# Nanobody replacements against an Octadecabacter TonB protein

The starting nanobody covers one face of a helix, the loop that follows it and a neighbouring hydrophobic patch of strands on TonB from the Gram-negative bacterium Octadecabacter. All structures and binding outcomes here are computed, not measured.

Target sequence, possibly a single domain of the protein: MRVLAAVLSVWAAGVAADHGTEEVMGDPNGANIAWAENFKAQIASCLNLGQQTNGGVAFVSVSFEMTPNARPAEYSIQLLNPTGRAGEAEGFEAARRAILRCGQPSYALPLDLFSQWRHVEISFPYFVPVSE

Starting nanobody (VHH): DVQLVESGGGLVQPGGSLRLSCAYSGSIYFVFNVDWYRQAPGKERELVAGIQIGGRFSADSTNYADSVKGRFTISRDSAKNTVYLQMNSLKPEDTAVYYCNAILLSKGNWYQYWGQGTQVTVSS

Computed backbone of the complex, before any changes:
């Protein structure tokens, strides 16, 4: 059984800091395959983060299953490794909406490689709300 | 590598105008958000204006700090990979180093980048 690491975001999902550039590293063994990069870009085109909060950027990790016709299985979309960080639930819902919205009518994926993209794990940014 | 470069700062009299540019370059698959921040000496960095780049089903969305609404306008030129901050009716309190910040997808990962900053000085 193979975990589909090709679409995983990354060891150190950026915890936003107030003073620096953060770089999130991909899986060194295969994270930068052209169809996986394009897949992330397709989803990102439907992502709506809402208003910038000045609280920095954090990440949610999401898993879901794909059907052979390159559509997300709606009820398979899960938040991985929840942290309880402020804004996490809203960030997950924004990612869930983006995954579903850009799946209409389907994603552009190599259908002959279904076994490689059947199970997806991917990270998404969100703006951390500022505490009052 | 991804780079963000600010330009367009300088010295200007009160009531004057400047246009700041944030040019981004490198291996970029998608630019999600570009913000302008500023920091005056002895003060905390503050958000000035932001633009969320429209996607497949959305137009660009802009936002502004209350202190600059009606005076500053954020815009972009997608052909030049550049975000602009048009600053009109400048006041001495607008004096600061202005930074751009971008959230983007590059080389399989999400990144947040900061520029080096450009000085804006509003003085008689």
């Amino acid at each position: 059984m193979r975990v589909l690491a090709a679409v995983l975001s990354v060891w150190a999902a950026g915890v936003a800091a107030d003073h620096g550039t953060e770089e999130v590293m991909g899986d060194p063994n295969g994270a930068n395959i052209a169809w996986a990069e394009n897949f992330k870009a397709q989803i990102a085109s439907c992502l709506n983060l809402g208003q910038q909060t000045n609280g920095g950027v954090a990440f949610v990790s999401v898993s879901f299953e794909m059907t052979p016709n390159a559509r997300p299985a709606e009820y398979s979309i899960q938040l991985l490794n929840p942290t309880g960080r402020a804004g996490e639930a809203e960030g997950f819902e924004a990612a869930r909406r983006a995954i579903l919205r850009c799946g209409q009518p389907s994603y552009a994926l190599p259908l002959d490689l279904f076994s490689q993209w059947r199970h997806v794990e991917i990270s998404f940014p969100y703006f951390v709300p500022v505490s009052e | 590598d991804v780079q963000l470069v600010e330009s367009g700062g300088g010295l200007v009299q009160p009531g004057g105008s400047l246009r700041l540019s944030c040019a981004y370059s490198g291996s970029i698959y998608f630019v999600f958000n570009v913000d302008w921040y500023r920091q005056a000496p002895g003060k905390e960095r503050e958000l000035v204006a932001g633009i969320q780049i429209g996607g497949r089903f959305s137009a660009d969305s802009t936002n502004y700090a209350d202190s600059v609404k009606g005076r500053f306008t954020i815009s972009r030129d997608s052909a030049k990979n550049t975000v602009y901050l048009q600053m009109n009716s400048l006041k001495p309190e607008d004096t600061a180093v202005y930074y751009c910040n971008a959230i983007l997808l590059s080389k399989g990962n999400w990144y947040q980048y900061w520029g080096q900053g450009t000085q804006v000085t509003v003085s008689s």

Numbering is sequential along each chain and follows no antibody scheme. Each trial makes replacements in the template, the best design up to that point.

## 1. G55S

G55S in CDR2 leaves computed binding about level. Glycine only grazes target Ser45, and serine adds equally faint contacts with target Cys46 and Leu47. Small gains and losses elsewhere may cancel out. The starting design remains the template.

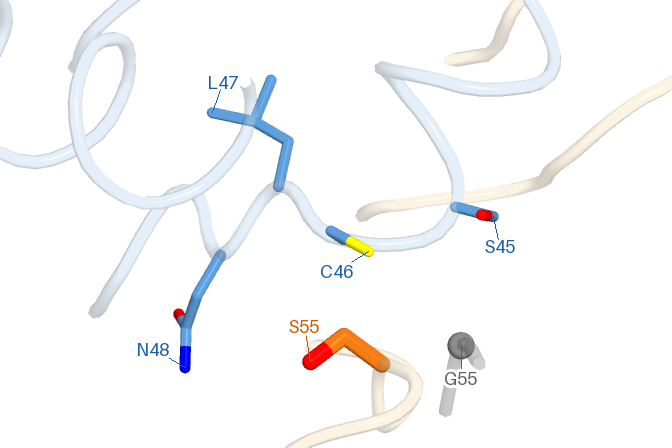
G55S beside target Ser45, Cys46 and Leu47, with the old side chain gray, the new one orange and target residues blue. These views use one predicted model apiece and draw its polar contacts as dashes; some don't hold up in repeat predictions, and the text doesn't count them.

## 2. K107N and N109D

With K107N and N109D in CDR3, the modelled interaction is essentially unchanged. Binder position 107 still brushes target Glu37, while position 109 trades target Val10 for a light touch on target Lys40. The pose shifts, and neither replacement is kept.

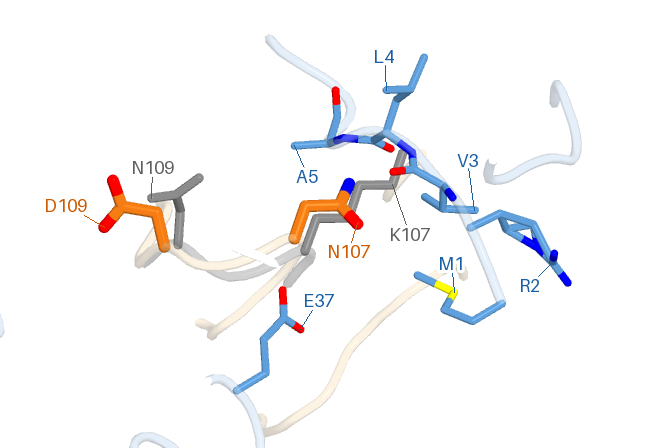
K107N and N109D with target Met1 to Ala5 and Glu37, the old binder laid onto the new pose.

## 3. G55P

G55P makes a poorer predicted binder. The CDR2 glycine lies at the edge of target Ser45, and with proline the nanobody cannot be placed reliably. Proline restricts the backbone and lacks an amide hydrogen, either of which might disturb this loop. The template stands.

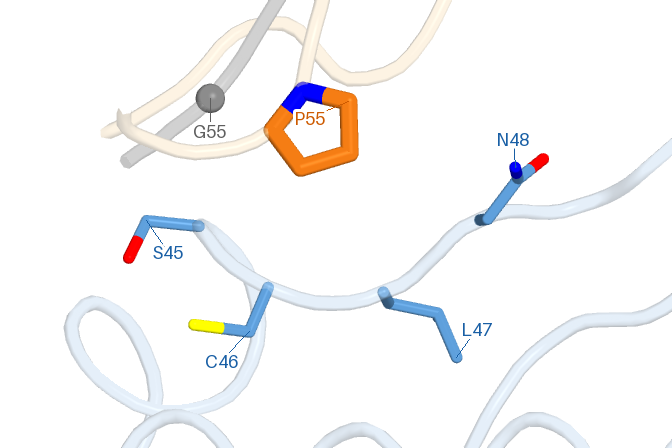
G55P near target Ser45, Cys46 and Leu47.

## 4. F30D and G108S

Computed binding goes down with F30D in CDR1 and G108S in CDR3. In the template, Phe30 rests against target Ala44 and Ser45, and the binder's Gly108 backbone hydrogen-bonds to target Glu37 and Lys40. The variant's pose is uncertain. Burying a charge against the helix is a plausible cost, but the effects cannot be separated. Both replacements are dropped.

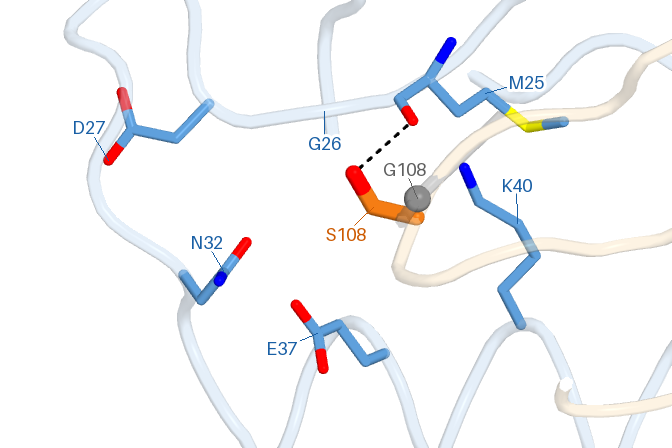
G108S with target Asn32, Glu37 and Lys40.

## 5. R56Q

R56Q in CDR2 underperforms in silico and is not kept. Binder Arg56 lies against target Ser45, and their backbones share a hydrogen bond. Glutamine could in principle keep that bond, and the variant has no dependable pose, so the contacts leave the loss unexplained.

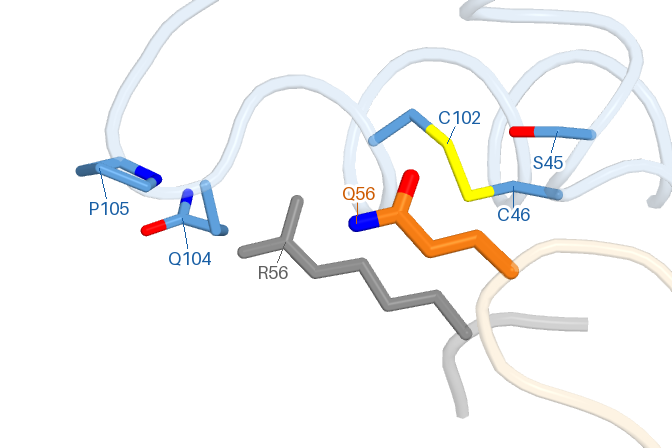
R56Q near target Ser45, Cys46 and Cys102.

## 6. R56Y and F57M

Together, R56Y and F57M are predicted to diminish binding sharply. In the template's CDR2, Arg56 holds target Ser45 and the Phe57 ring meets target Cys46 and Arg101. No clear binding mode emerges for the variant. Flexible methionine may be a poor substitute for a flat ring, though the tyrosine could equally be responsible. The template is unchanged.

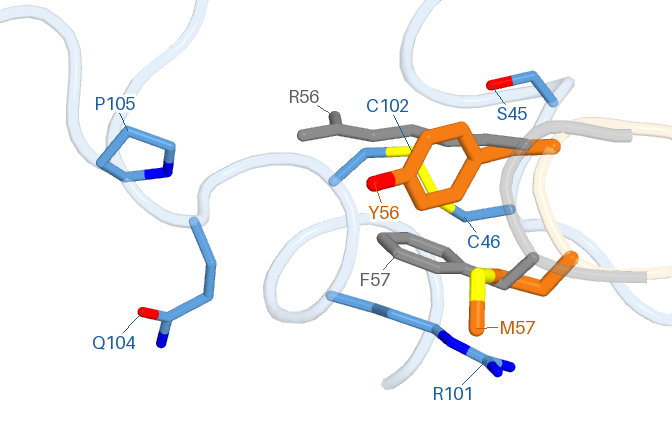
R56Y and F57M with target Ser45, Cys46 and Arg101.

## 7. N109R

With N109R in CDR3, the modelled interaction gets stronger. Asparagine sits against target Val10, whereas arginine only skims target Lys40. The pose shifts, and binder Tyr29 gains contact with target Ala41. These modest changes do not clearly explain the gain. N109R enters the template.

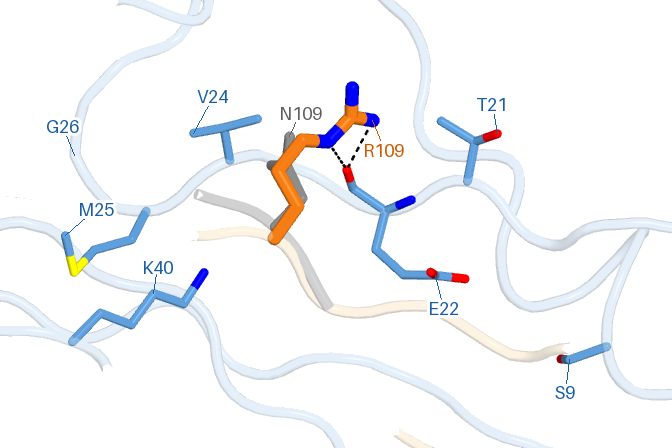
N109R with target Glu22, Val24 and Lys40.

## 8. F30I

F30I in CDR1 gives a far poorer predicted binder. The template's Phe30 covers target Ala44, and the isoleucine variant cannot be positioned with confidence. Hydrophobicity alone appears insufficient: a broad ring may cover the small alanine in a way that a shorter, branched chain cannot. The template keeps Phe30.

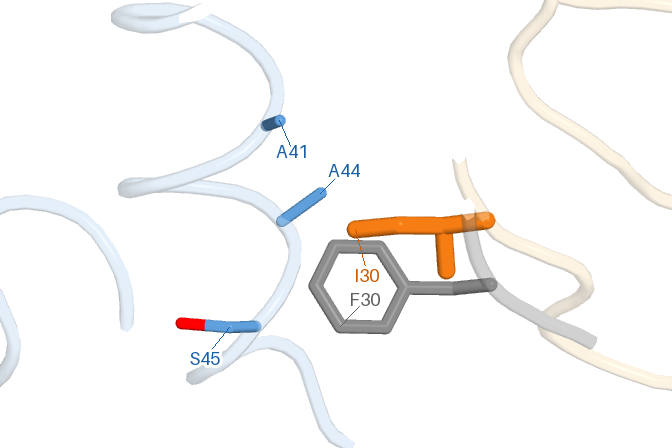
F30I beside target Ala41, Ala44 and Ser45.

## 9. F57D and W110R

F57D in CDR2 and W110R in CDR3 send computed binding down steeply. Binder Phe57 normally meets target Cys46 and Arg101. Binder Trp110 nestles among target Lys40, Ala44, Phe59, Phe124 and Pro125 and hydrogen-bonds to the backbone of target Ser123. The variant has no trustworthy pose. Charged groups probably suit these aromatic sites badly, although the share of each is unknown. Neither is retained.

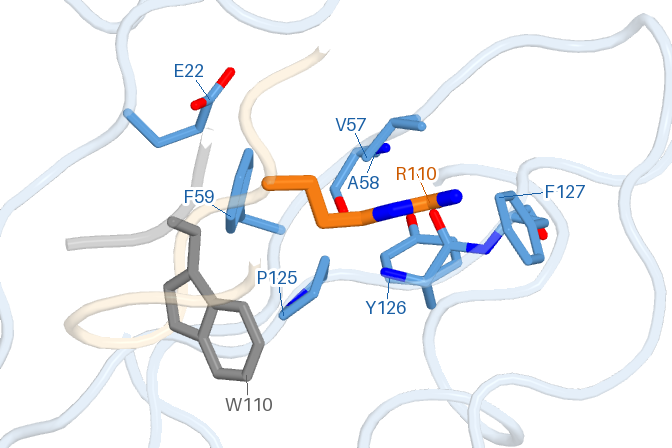
W110R with target Val57, Phe59 and Pro125, the variant laid onto the earlier design's pose.

## 10. L105V and Y111F

The modelled interaction gets much weaker with L105V and Y111F in CDR3. Binder Leu105 leans on target Lys40 and Ala41, while binder Tyr111 has no lasting contact. Valine may be too short to reach the helix, but the variant's placement is unresolved and losing the tyrosine hydroxyl could also matter. Both are discarded.

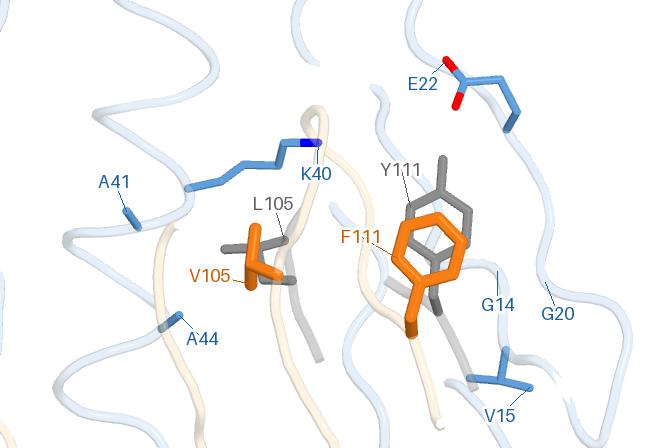
L105V and Y111F with target Glu22, Lys40 and Ala41.

## 11. R109S and Y113H

The CDR3 pair R109S and Y113H underperforms in silico. Serine loses the arginine's faint contact with target Lys40, and neither residue at binder position 113 engages the target consistently. As the pose shifts, binder Tyr29 leaves target Ala41, undoing a contact that came with N109R. This hints at the lost arginine without clearing the histidine. The template stays as it is.

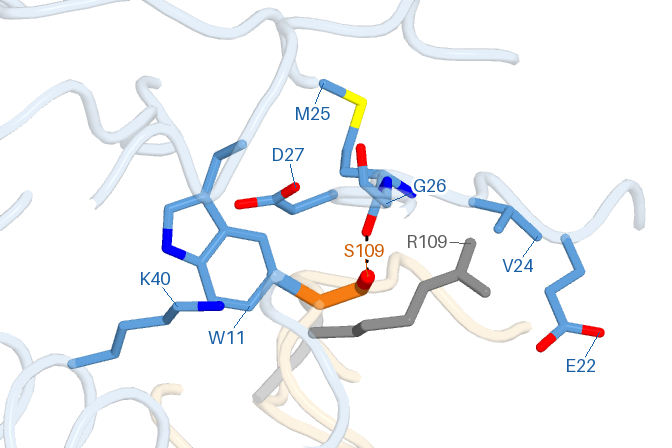
R109S with target Val24, Asp27 and Lys40.

## 12. G108N

G108N in CDR3 is predicted to leave binding much the same. Asparagine keeps the backbone hydrogen bond to target Lys40 and, in a shifted pose, adds bonds to target Glu37 and Lys40. New polar bonds may only repay the cost of displacing water. Glycine remains in the template.

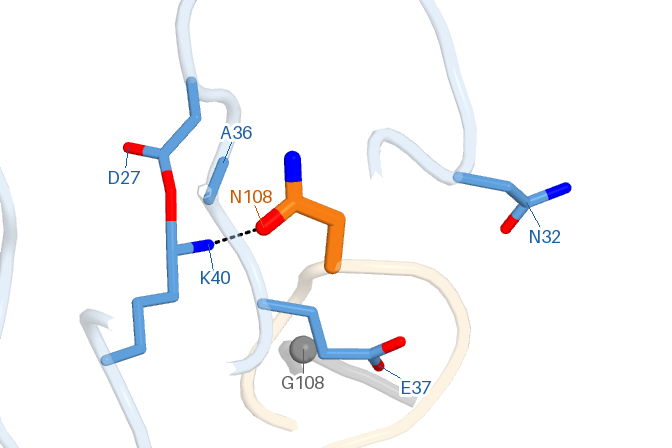
G108N near target Glu37 and Lys40.

## 13. L105P

Computed binding goes far down with L105P. The template's leucine contacts target Lys40 and Ala41, and the proline variant settles into no convincing pose. Proline has less reach and may also bend CDR3 unfavorably. The template retains leucine.

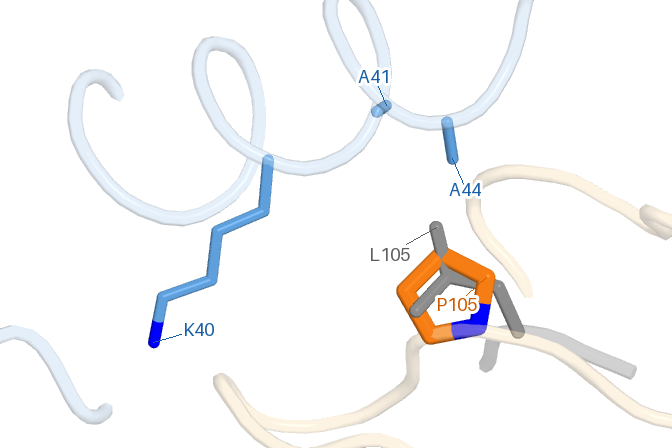
L105P beside target Lys40, Ala41 and Ala44.

## 14. G55A

G55A is predicted to diminish binding and is not adopted. Like glycine, alanine only brushes target Ser45. A few contacts appear elsewhere, but binder Asp35 loses its hydrogen bond to target Gln52, which may contribute. Size alone is an unlikely cause, since the larger serine is tolerated in trial 1.

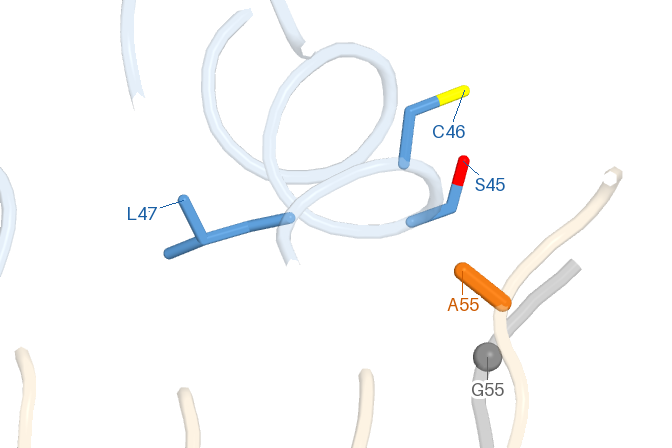
G55A near target Ser45, Cys46 and Leu47.

## 15. N33L and G55S

N33L in CDR1 and G55S in CDR2 make a far better predicted binder. Leucine fits against target Gln52 and Phe127, which asparagine hardly reaches. Serine now sits against target Ser45 and hydrogen-bonds to its backbone. The pose shifts, bringing binder Phe32 onto target Val57 and Phe127 and away from target Leu47, while the binder's own Gln52 also meets target Phe127.

Better nonpolar coverage around target Phe127 is a likely reason. G55S alone is neutral in trial 1, which points toward leucine, but that trial uses a different template and the two may cooperate. Both join N109R in the template.

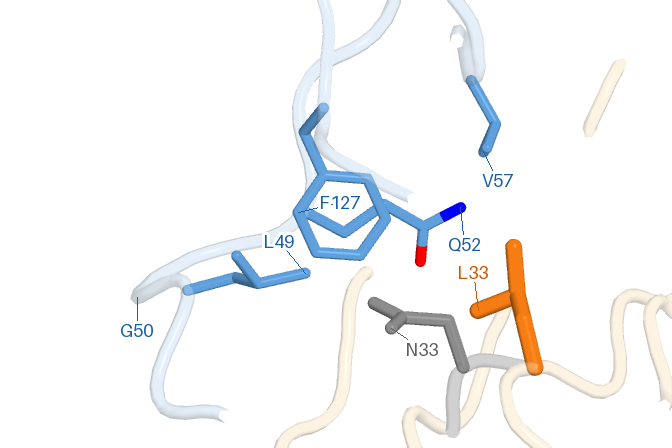
N33L with target Gln52, Val57 and Phe127.

## 16. Y29R and S106K

With Y29R in CDR1 and S106K in CDR3, the modelled interaction gets weaker. Tyrosine lies across target Glu37 and Asn38, whereas arginine holds only the latter, adding a hydrogen bond. Lysine exchanges the serine's slight contact with target Glu37 for a salt bridge to target Glu22. Meanwhile binder Phe30 loses target Ala41, and binder Phe32 and Ile103 lose target Val57. The lost packing may outweigh the polar gains. Neither replacement is kept.

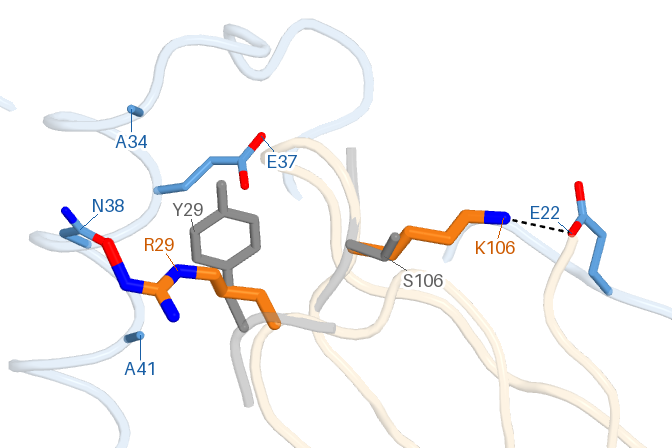
Y29R and S106K with target Glu22, Glu37 and Asn38.

## 17. R109N

R109N, which restores the starting residue, underperforms heavily in silico. In the current template, Arg109 stretches along target Val24, Asp27 and Pro28 and hydrogen-bonds to that proline's backbone. Asparagine makes no stable contact, and binder Trp110 and Tyr111 lose target Gly26 and Glu22, respectively. Arginine's length, and perhaps its charge, seems to secure CDR3 against this acidic segment. The template keeps it.

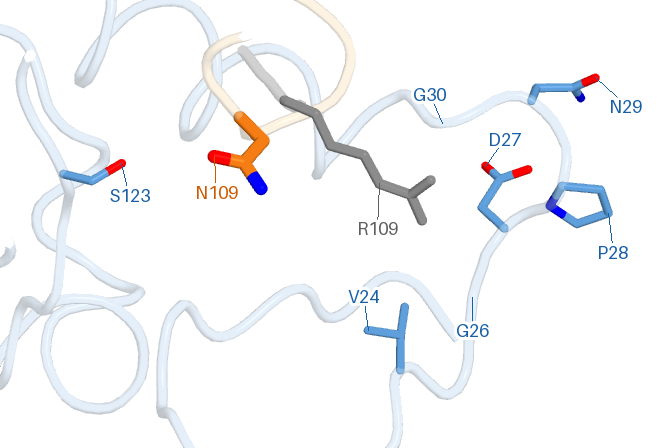
R109N with target Val24, Gly26, Asp27 and Pro28.

## The final design and what the target wants

The best design comes from trial 15. It carries N33L, G55S and N109R and is a far better predicted binder than the starting nanobody.

Final sequence: DVQLVESGGGLVQPGGSLRLSCAYSGSIYFVFLVDWYRQAPGKERELVAGIQIGSRFSADSTNYADSVKGRFTISRDSAKNTVYLQMNSLKPEDTAVYYCNAILLSKGRWYQYWGQGTQVTVSS

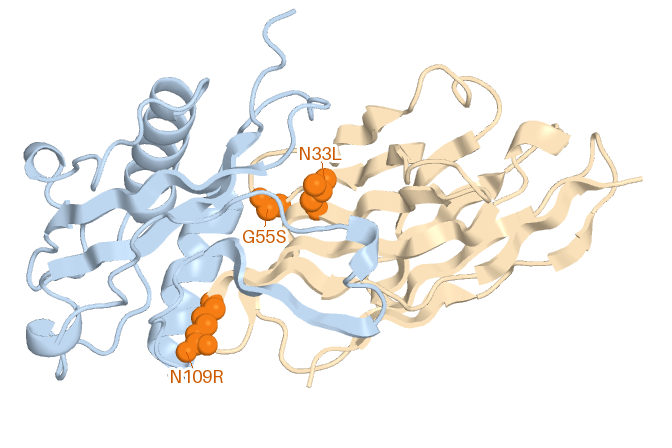
The whole final complex, with the target pale blue, the binder pale orange and the side chains that differ from the start as orange spheres.

The predictions favor a hydrophobic core of well-matched shapes. Binder Phe30 and Leu105 cover the target helix around Ala41, and binder Trp110 bridges that helix to target Phe59 and Pro125. Binder Phe32, Leu33 and Ile103 cover the patch around target Val57 and Phe127, while binder Phe57 meets target Cys46 and Arg101. Of these positions, only 30 and 105 are tested by single replacements.

Around the core, the predictions favor a long arginine at binder position 109, and serine or glycine at 55. In the final model, the binder's stretch from Trp110 to Gly115 also forms backbone hydrogen bonds along the target strand from Gly20 to Gly26.

They disfavor proline at binder positions 55 and 105, alanine at 55, isoleucine at 30 and glutamine at 56. Paired replacements also argue against putting charges where the aromatic rings sit. Extra hydrogen bonds or a salt bridge do not necessarily raise predicted binding, particularly when nonpolar packing is lost along the way.